Target, bacterial UPF0045 protein CPE1503: MDTCNVSLQILPSVEDSRLYEVVDKVIEYIESTGVKFEVGPMETTMEGKIDDLLEIVKKSQEICIEEGAGRVISIVKIDYKKGGVTMDEKVGKYR

Starting nanobody: EVQLVESGGGVVQPGGSLRLSCAASGFTSDDYSDYWYRQAAGIERELIAAIFRSGFIYYVDSVKGRFTISRDNSENTMYLQMNSLRAEDTGLYYCARAEYSGDRNYGGVEKIWGQGTLVTVSS

Predicted complex (target, then binder):
């Protein structure tokens, strides 16, 4: 399977005072998976096999619900190419 | 030298219980996440439970309601209480710890792994 990039902007419906708390729990889960990732101000981008990354998206939504969100909107972008894509090719030089 | 040592594995009948322990030594940070993974024969390790640095507790669906992760910071020891064990719970169980520095924005966090403790659930 070719390596792809998947970005996730997760938008749980919780009280404003809890928004970053819940999002941080999602980021902690993403860190735990061992996938290559980058946290941006609007979204977290992950790199790996598409099935693994989409499972992470699914689990991220479940985490938000378990944390009390009444609703979760997930905005997902997928960069796929035969032969694969990497985040380092795109942004490594800016680090 | 940092080290994690698991104990408590063994053979148990379906429906039985085991409690795994993970003793940590040599770690200097108080900012870390603790994890339990399991590995069945021929399969990649899977995360089954975690206590993240924030205190957030995660379980994979297959163990929710049956397994409980806990930590005793005064003993620097993490536990996994496993109840209602099933044959599919058989495998090597590893504890892991990730210590955090300041670079949370990208990359994965490196985990230090224990040696594993074998759990066999046999009918």
């Amino acid at each position: 399977m070719d390596t792809c990039n998947v970005s996730l902007q997760i938008l749980p419906s919780v009280e404003d005072s809890r928004l970053y708390e819940v999002v941080d729990k999602v980021i902690e889960y993403i860190e735990s998976t061992g996938v290559k990732f980058e946290v941006g101000p609007m979204e977290t981008t992950m790199e790996g096999k598409i099935d693994d990354l989409l499972e992470i998206v699914k689990k991220s939504q479940e985490i938000c619900i378990e944390e009390g969100a009444g609703r979760v909107i997930s905005i997902v972008k997928i960069d796929y190419k035969k032969g694969g894509v990497t985040m380092d090719e795109k942004v490594g030089k800016y680090r | 030298e940092v080290q994690l040592v698991e104990s408590g594995g063994g053979v148990v009948q379906p429906g039985g219980s085991l409690r795994l322990s993970c003793a940590a030594s040599g770690f200097t940070s108080d900012d870390y996440s603790d994890y339990w993974y399991r590995q069945a024969a021929g399969i990649e390790r899977e995360l089954i439970a975690a206590i993240f640095r924030s205190g957030f507790i995660y379980y994979v669906d297959s163990v929710k309601g049956r397994f409980t992760i806990s930590r005793d910071n005064s003993e620097n020891t993490m536990y996994l209480q496993m109840n209602s064990l099933r044959a599919e719970d058989t495998g090597l169980y590893y504890c892991a710890r990730a210590e955090y520095s300041g670079d949370r924005n990208y990359g994965g966090v490196e985990k230090i792994w224990g040696q594993g403790t074998l759990v066999t659930v046999s009918s």

The site spanned helical target residues, including E28, Y29, S32 and I63, and a strand running from F37 to V39. The nanobody's CDR2 lay against the helices, while CDR3 paired with the strand through backbone hydrogen bonds. Numbering is sequential along each chain and follows no antibody scheme.

All structures and binding outcomes here were computed, not measured. Each mutant was built on and compared with the baseline, the best design at that point.

## Mutant 1: F52I/S54R

In CDR2, F52 rested on target E28, Y29 and S32, and S54 hydrogen-bonded to E28 through both backbone and side chain. F52I/S54R — predicted call: worse. No reliable pose emerged, so the loss could not be traced to either mutation. The starting design remained the baseline.

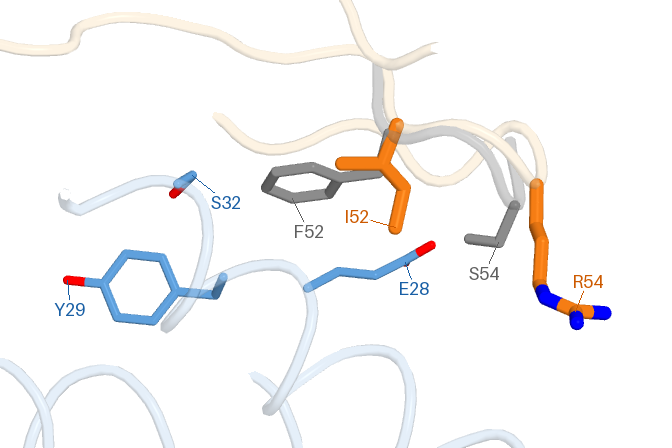
F52I/S54R laid onto the earlier pose near E28, Y29 and S32, with old side chains gray, new ones orange and target residues blue. Dashes in these pictures mark polar contacts in a single prediction; only those that persist from model to model count as bonds in the text.

## Mutant 2: G108R

G108 in CDR3 only grazed target V35 and F37. Against this target, the G108R variant was a better predicted binder than the baseline. Arginine hydrogen-bonded to the target's G34 backbone and lay against K36, while binder N105 and V109 gained contacts with the strand. A side chain here probably helped seat the loop. G108R was carried forward.

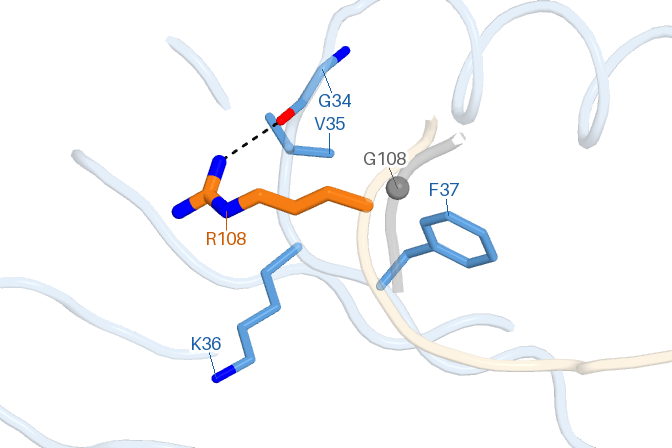
G108R beside target G34, V35, K36 and F37.

## Mutant 3: Y106R

Y106 in CDR3 leaned on target E38 and R95. The binder bearing Y106R was predicted to engage the target about as tightly as the baseline. Arginine kept both contacts, and any attraction to E38 may have been offset by the like charge of R95. The mutation was not kept.

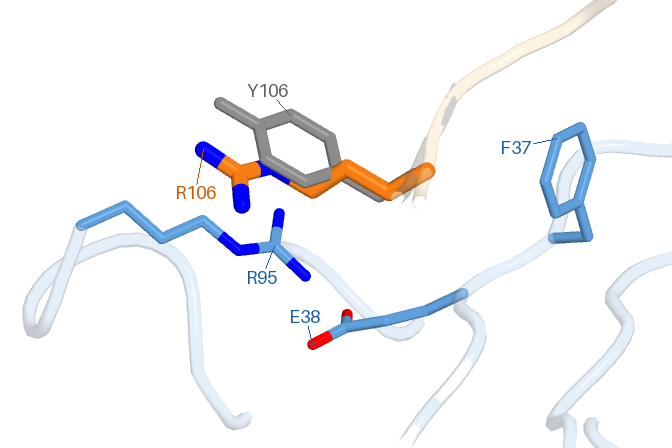
Y106R with target F37, E38 and R95.

## Mutant 4: F52V/Y106W

Binder F52 covered target E28, Y29 and S32, and binder Y106 met E38 and R95. The complex with F52V/Y106W was modelled as looser than the baseline's. The pose shifted: valine touched target E31 and S32, tryptophan moved onto I27, E31, F37 and V39, and binder S54 lost its backbone bond to E28. Either size change could have displaced the nanobody, and neither was kept.

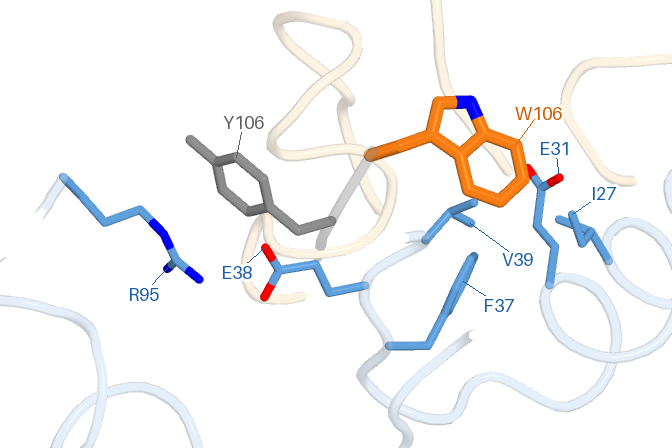
Y106W among target I27, E31, F37, E38, V39 and R95.

## Mutant 5: Y58D/K111L

Y58 in CDR2 sat against target Y29 and I63, and K111 in CDR3 hydrogen-bonded to the target's S32 backbone. Y58D/K111L — predicted call: far worse. The mutant could not be placed with confidence and was dropped. Putting a carboxylate against a hydrophobic patch was a plausible cause, though Y58D was not tested alone.

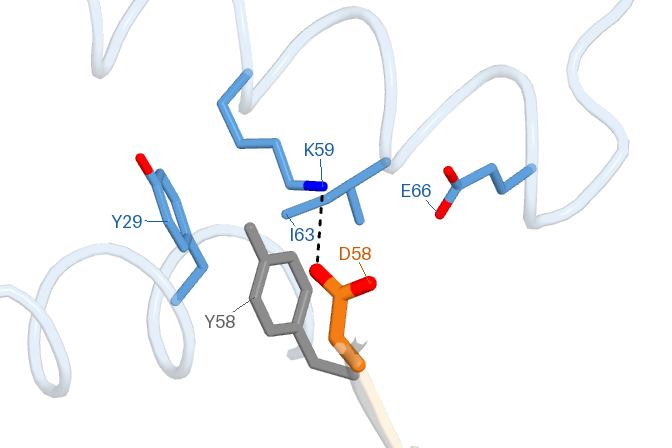
Y58D with target Y29, K59, I63 and E66.

## Mutant 6: R53F/S54D

In CDR2, R53 brushed target E28 and E31, while S54 hydrogen-bonded to E28. The R53F/S54D variant was predicted to be a far worse binder than the baseline. Its pose was uncertain. Removing a positive charge and adding a negative one beside these glutamates may have caused repulsion. The baseline stood.

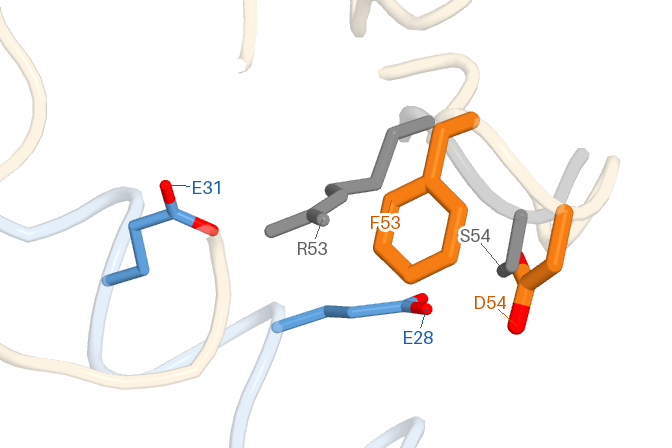
R53F/S54D near target E28 and E31.

## Mutant 7: R108F/V109K

In CDR3, R108 contacted target G34 and K36, and V109 rested on target E31 and F37. The binder bearing R108F/V109K was expected to engage far less tightly than the baseline. Phenylalanine touched G34 without a hydrogen bond, lysine formed a salt bridge with E31 but left F37, and binder Y106 lost target R95. The new ion pair apparently could not repay those losses, and both mutations were discarded.

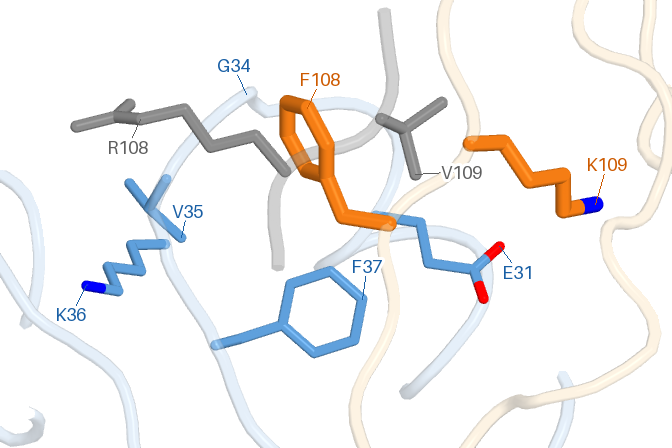
R108F/V109K with target E31, G34, V35, K36 and F37.

## Mutant 8: S54P/Y100F

Binder S54 hydrogen-bonded to target E28, and Y100 in CDR3 just reached target E31. The S54P/Y100F complex was predicted to be far looser than the baseline's, with no dependable pose. Proline lacks both serine's backbone NH and its hydroxyl, making it the likelier cause, although it was not isolated. Neither mutation was retained.

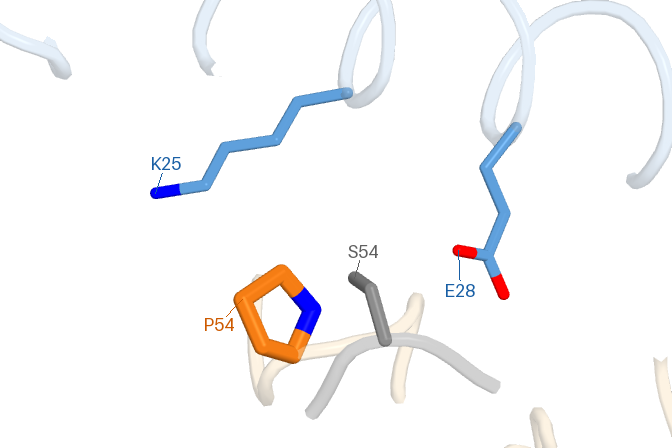
S54P beside target K25 and E28.

## Mutant 9: R53H/G107W

Binder R53 lightly touched target E28 and E31, and G107 in CDR3 paired backbone to backbone with target F37. R53H/G107W — predicted call: far worse. No trustworthy pose was available to explain this. A bulky ring in place of glycine might have obstructed strand pairing, but R53H could also have contributed. The baseline was unchanged.

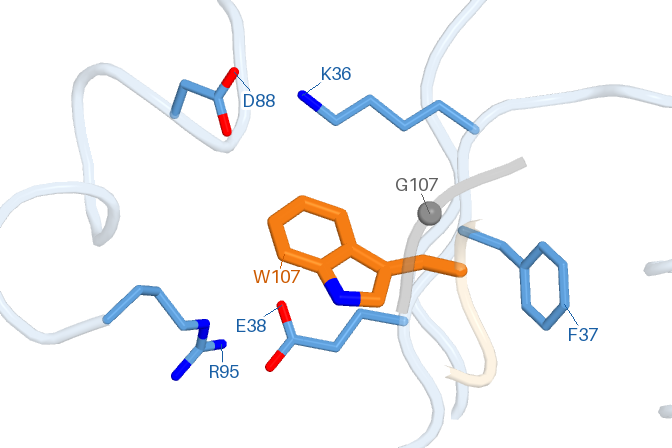
G107W with target K36, F37, E38, D88 and R95.

## Mutant 10: V109H

Binder V109 lay against target E31 and F37. The V109H variant was computed to be a far worse binder than the baseline. Histidine kept E31 but lost F37, and binder N105 and Y106 lost their contacts with target V39 and E38. New interactions from binder D61 and Y100 did not compensate. Valine was retained; its compact, nonpolar side chain probably helped hold CDR3 along the strand.

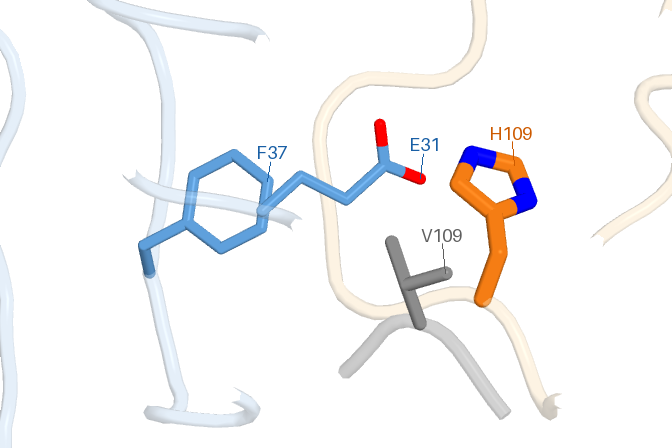
V109H with target E31 and F37.

## Mutant 11: F56W/K111F

F56 in CDR2 touched target K25 and I63, and binder K111 hydrogen-bonded to the target's S32 backbone. The binder bearing F56W/K111F was predicted to engage more tightly than the baseline. Tryptophan kept both contacts and added target E28, while phenylalanine lay against S32. Binder D61 and Y100 gained polar contacts, although binder F52 and V109 lost target Y29 and F37. Broader aromatic packing may have helped, but the two contributions could not be separated. Both were carried forward.

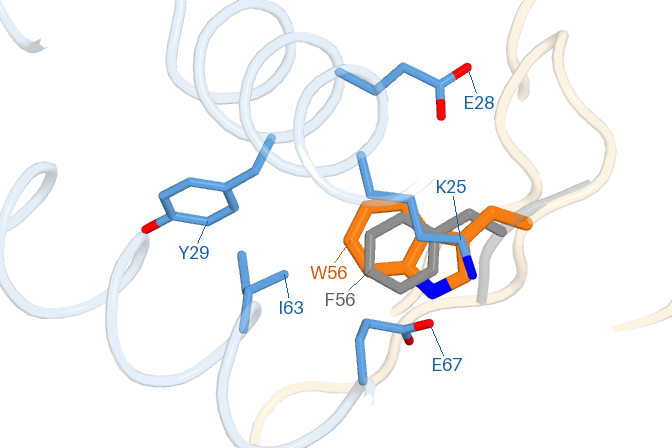
F56W among target K25, E28, Y29, I63 and E67.

## Mutant 12: N105L/R108P

In CDR3, N105 bonded to the target's V39 backbone through both its backbone and side chain, and R108 contacted target G34 and K36. The N105L/R108P complex was modelled as tighter than the baseline's. Leucine preserved the backbone bond and packed against V39; proline kept K36 but gave up G34. Binder R104 gained a salt bridge to target E31, and binder F52 and V109 recovered their lost packing. Nonpolar contact and a stiffer loop were both plausible reasons. This became the baseline.

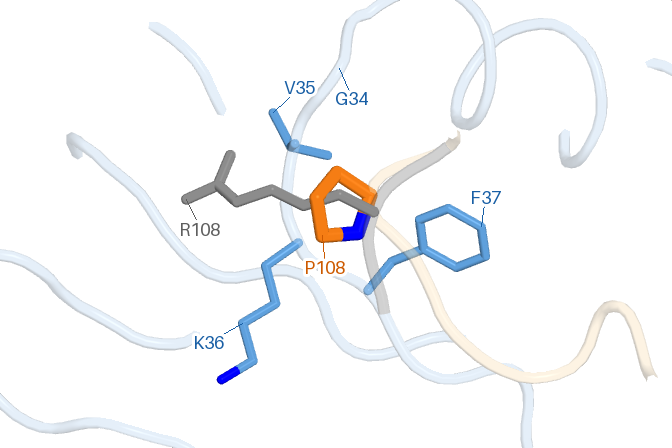
R108P beside target G34, V35, K36 and F37.

## Mutant 13: Y100F/L105R

Binder Y100 touched and hydrogen-bonded to target E31, and binder L105 lay along target V39. Y100F/L105R — predicted call: about the same. Phenylalanine kept only the packing, and arginine only the backbone bond. Binder R53 replaced R104 in the salt bridge to E31, and binder L47 met target Y29, perhaps balancing losses that included binder G107's bond to the strand. The baseline stayed.

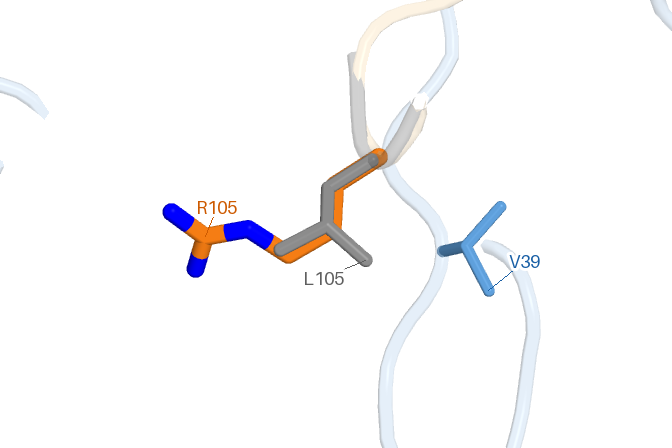
L105R with target V39.

## Mutant 14: W56E/Y106W

Binder W56 covered target K25, E28 and I63, and binder Y106 met E38 and R95. The W56E/Y106W variant was a far worse predicted binder than the baseline and had no convincing pose. Glutamate would remove aromatic surface and put like charge near E28, but Y106W had also appeared in an earlier loss, so the cause remained open. Both were dropped.

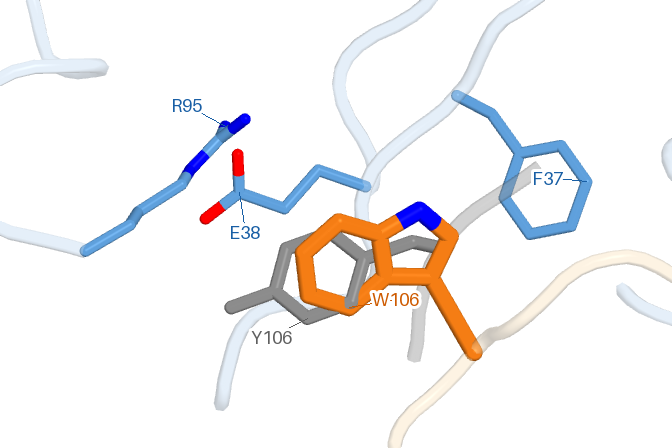
Y106W laid onto the earlier pose near target F37, E38 and R95.

## Mutant 15: S54N/G107W

Binder S54 and G107 hydrogen-bonded to target E28 and F37, respectively. The binder bearing S54N/G107W was expected to engage far less tightly than the baseline. It could not be reliably positioned and was set aside. Another large loss involving G107W suggested little room at the strand, though neither mutation was tested alone.

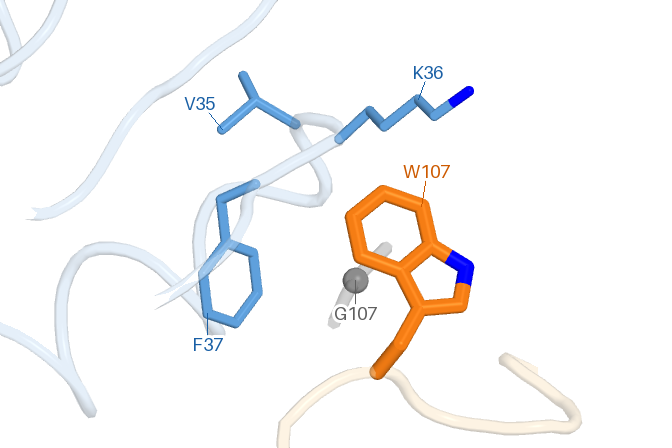
G107W near target V35, K36 and F37.

## Mutant 16: S54K

Binder S54 held target E28 through its backbone and hydroxyl. The S54K complex was predicted to be looser than the baseline's. Lysine instead formed a salt bridge with target D24, while binder F52, R104 and L105 each lost contact. Serine's close fit to E28 apparently mattered more than charge complementarity, and it was retained.

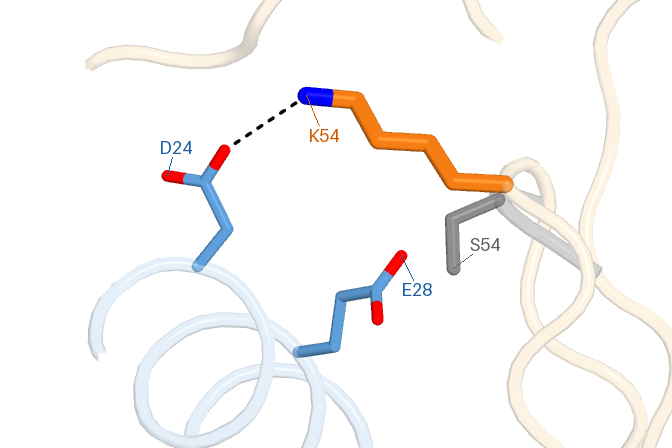
S54K with target D24 and E28.

## Final design

Mutant 12 ranked best overall and was predicted to bind far better than the start, from which it differed by F56W/N105L/G108P/K111F.

Final nanobody: EVQLVESGGGVVQPGGSLRLSCAASGFTSDDYSDYWYRQAAGIERELIAAIFRSGWIYYVDSVKGRFTISRDNSENTMYLQMNSLRAEDTGLYYCARAEYSGDRLYGPVEFIWGQGTLVTVSS

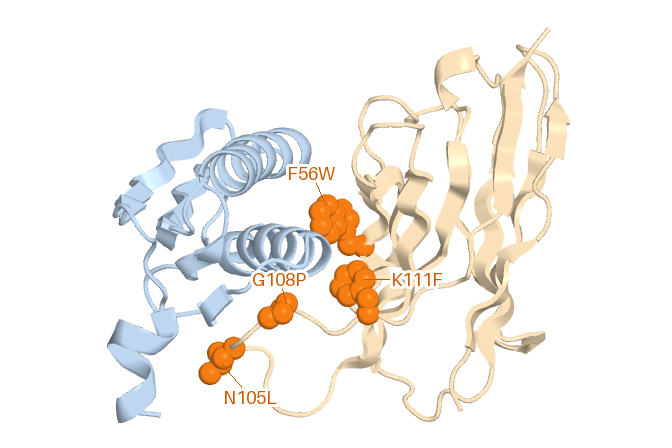
The final complex, with the target pale blue, the binder pale orange and side chains that differ from the start as orange spheres.

On the helices, the predictions favored aromatic binder residues F52, W56 and Y58 over target K25, E28, Y29, S32 and I63, with binder F111 beside S32. Position 54 was best as a small serine bonded to target E28; every mutant replacing it ranked lower.

Along the strand, they favored backbone pairing from binder L105 and G107 to target V39 and F37, supported by a compact valine at 109. Arginine outperformed glycine at 108, and proline there did better still together with L105. Position 106 accepted tyrosine or arginine.

The predictions argued against larger polar residues at 109 and against trading fitted contacts for a salt bridge. Less certainly, because these mutations came in pairs, they disfavored smaller side chains at 52, acidic residues in CDR2, and tryptophan at 106 or 107.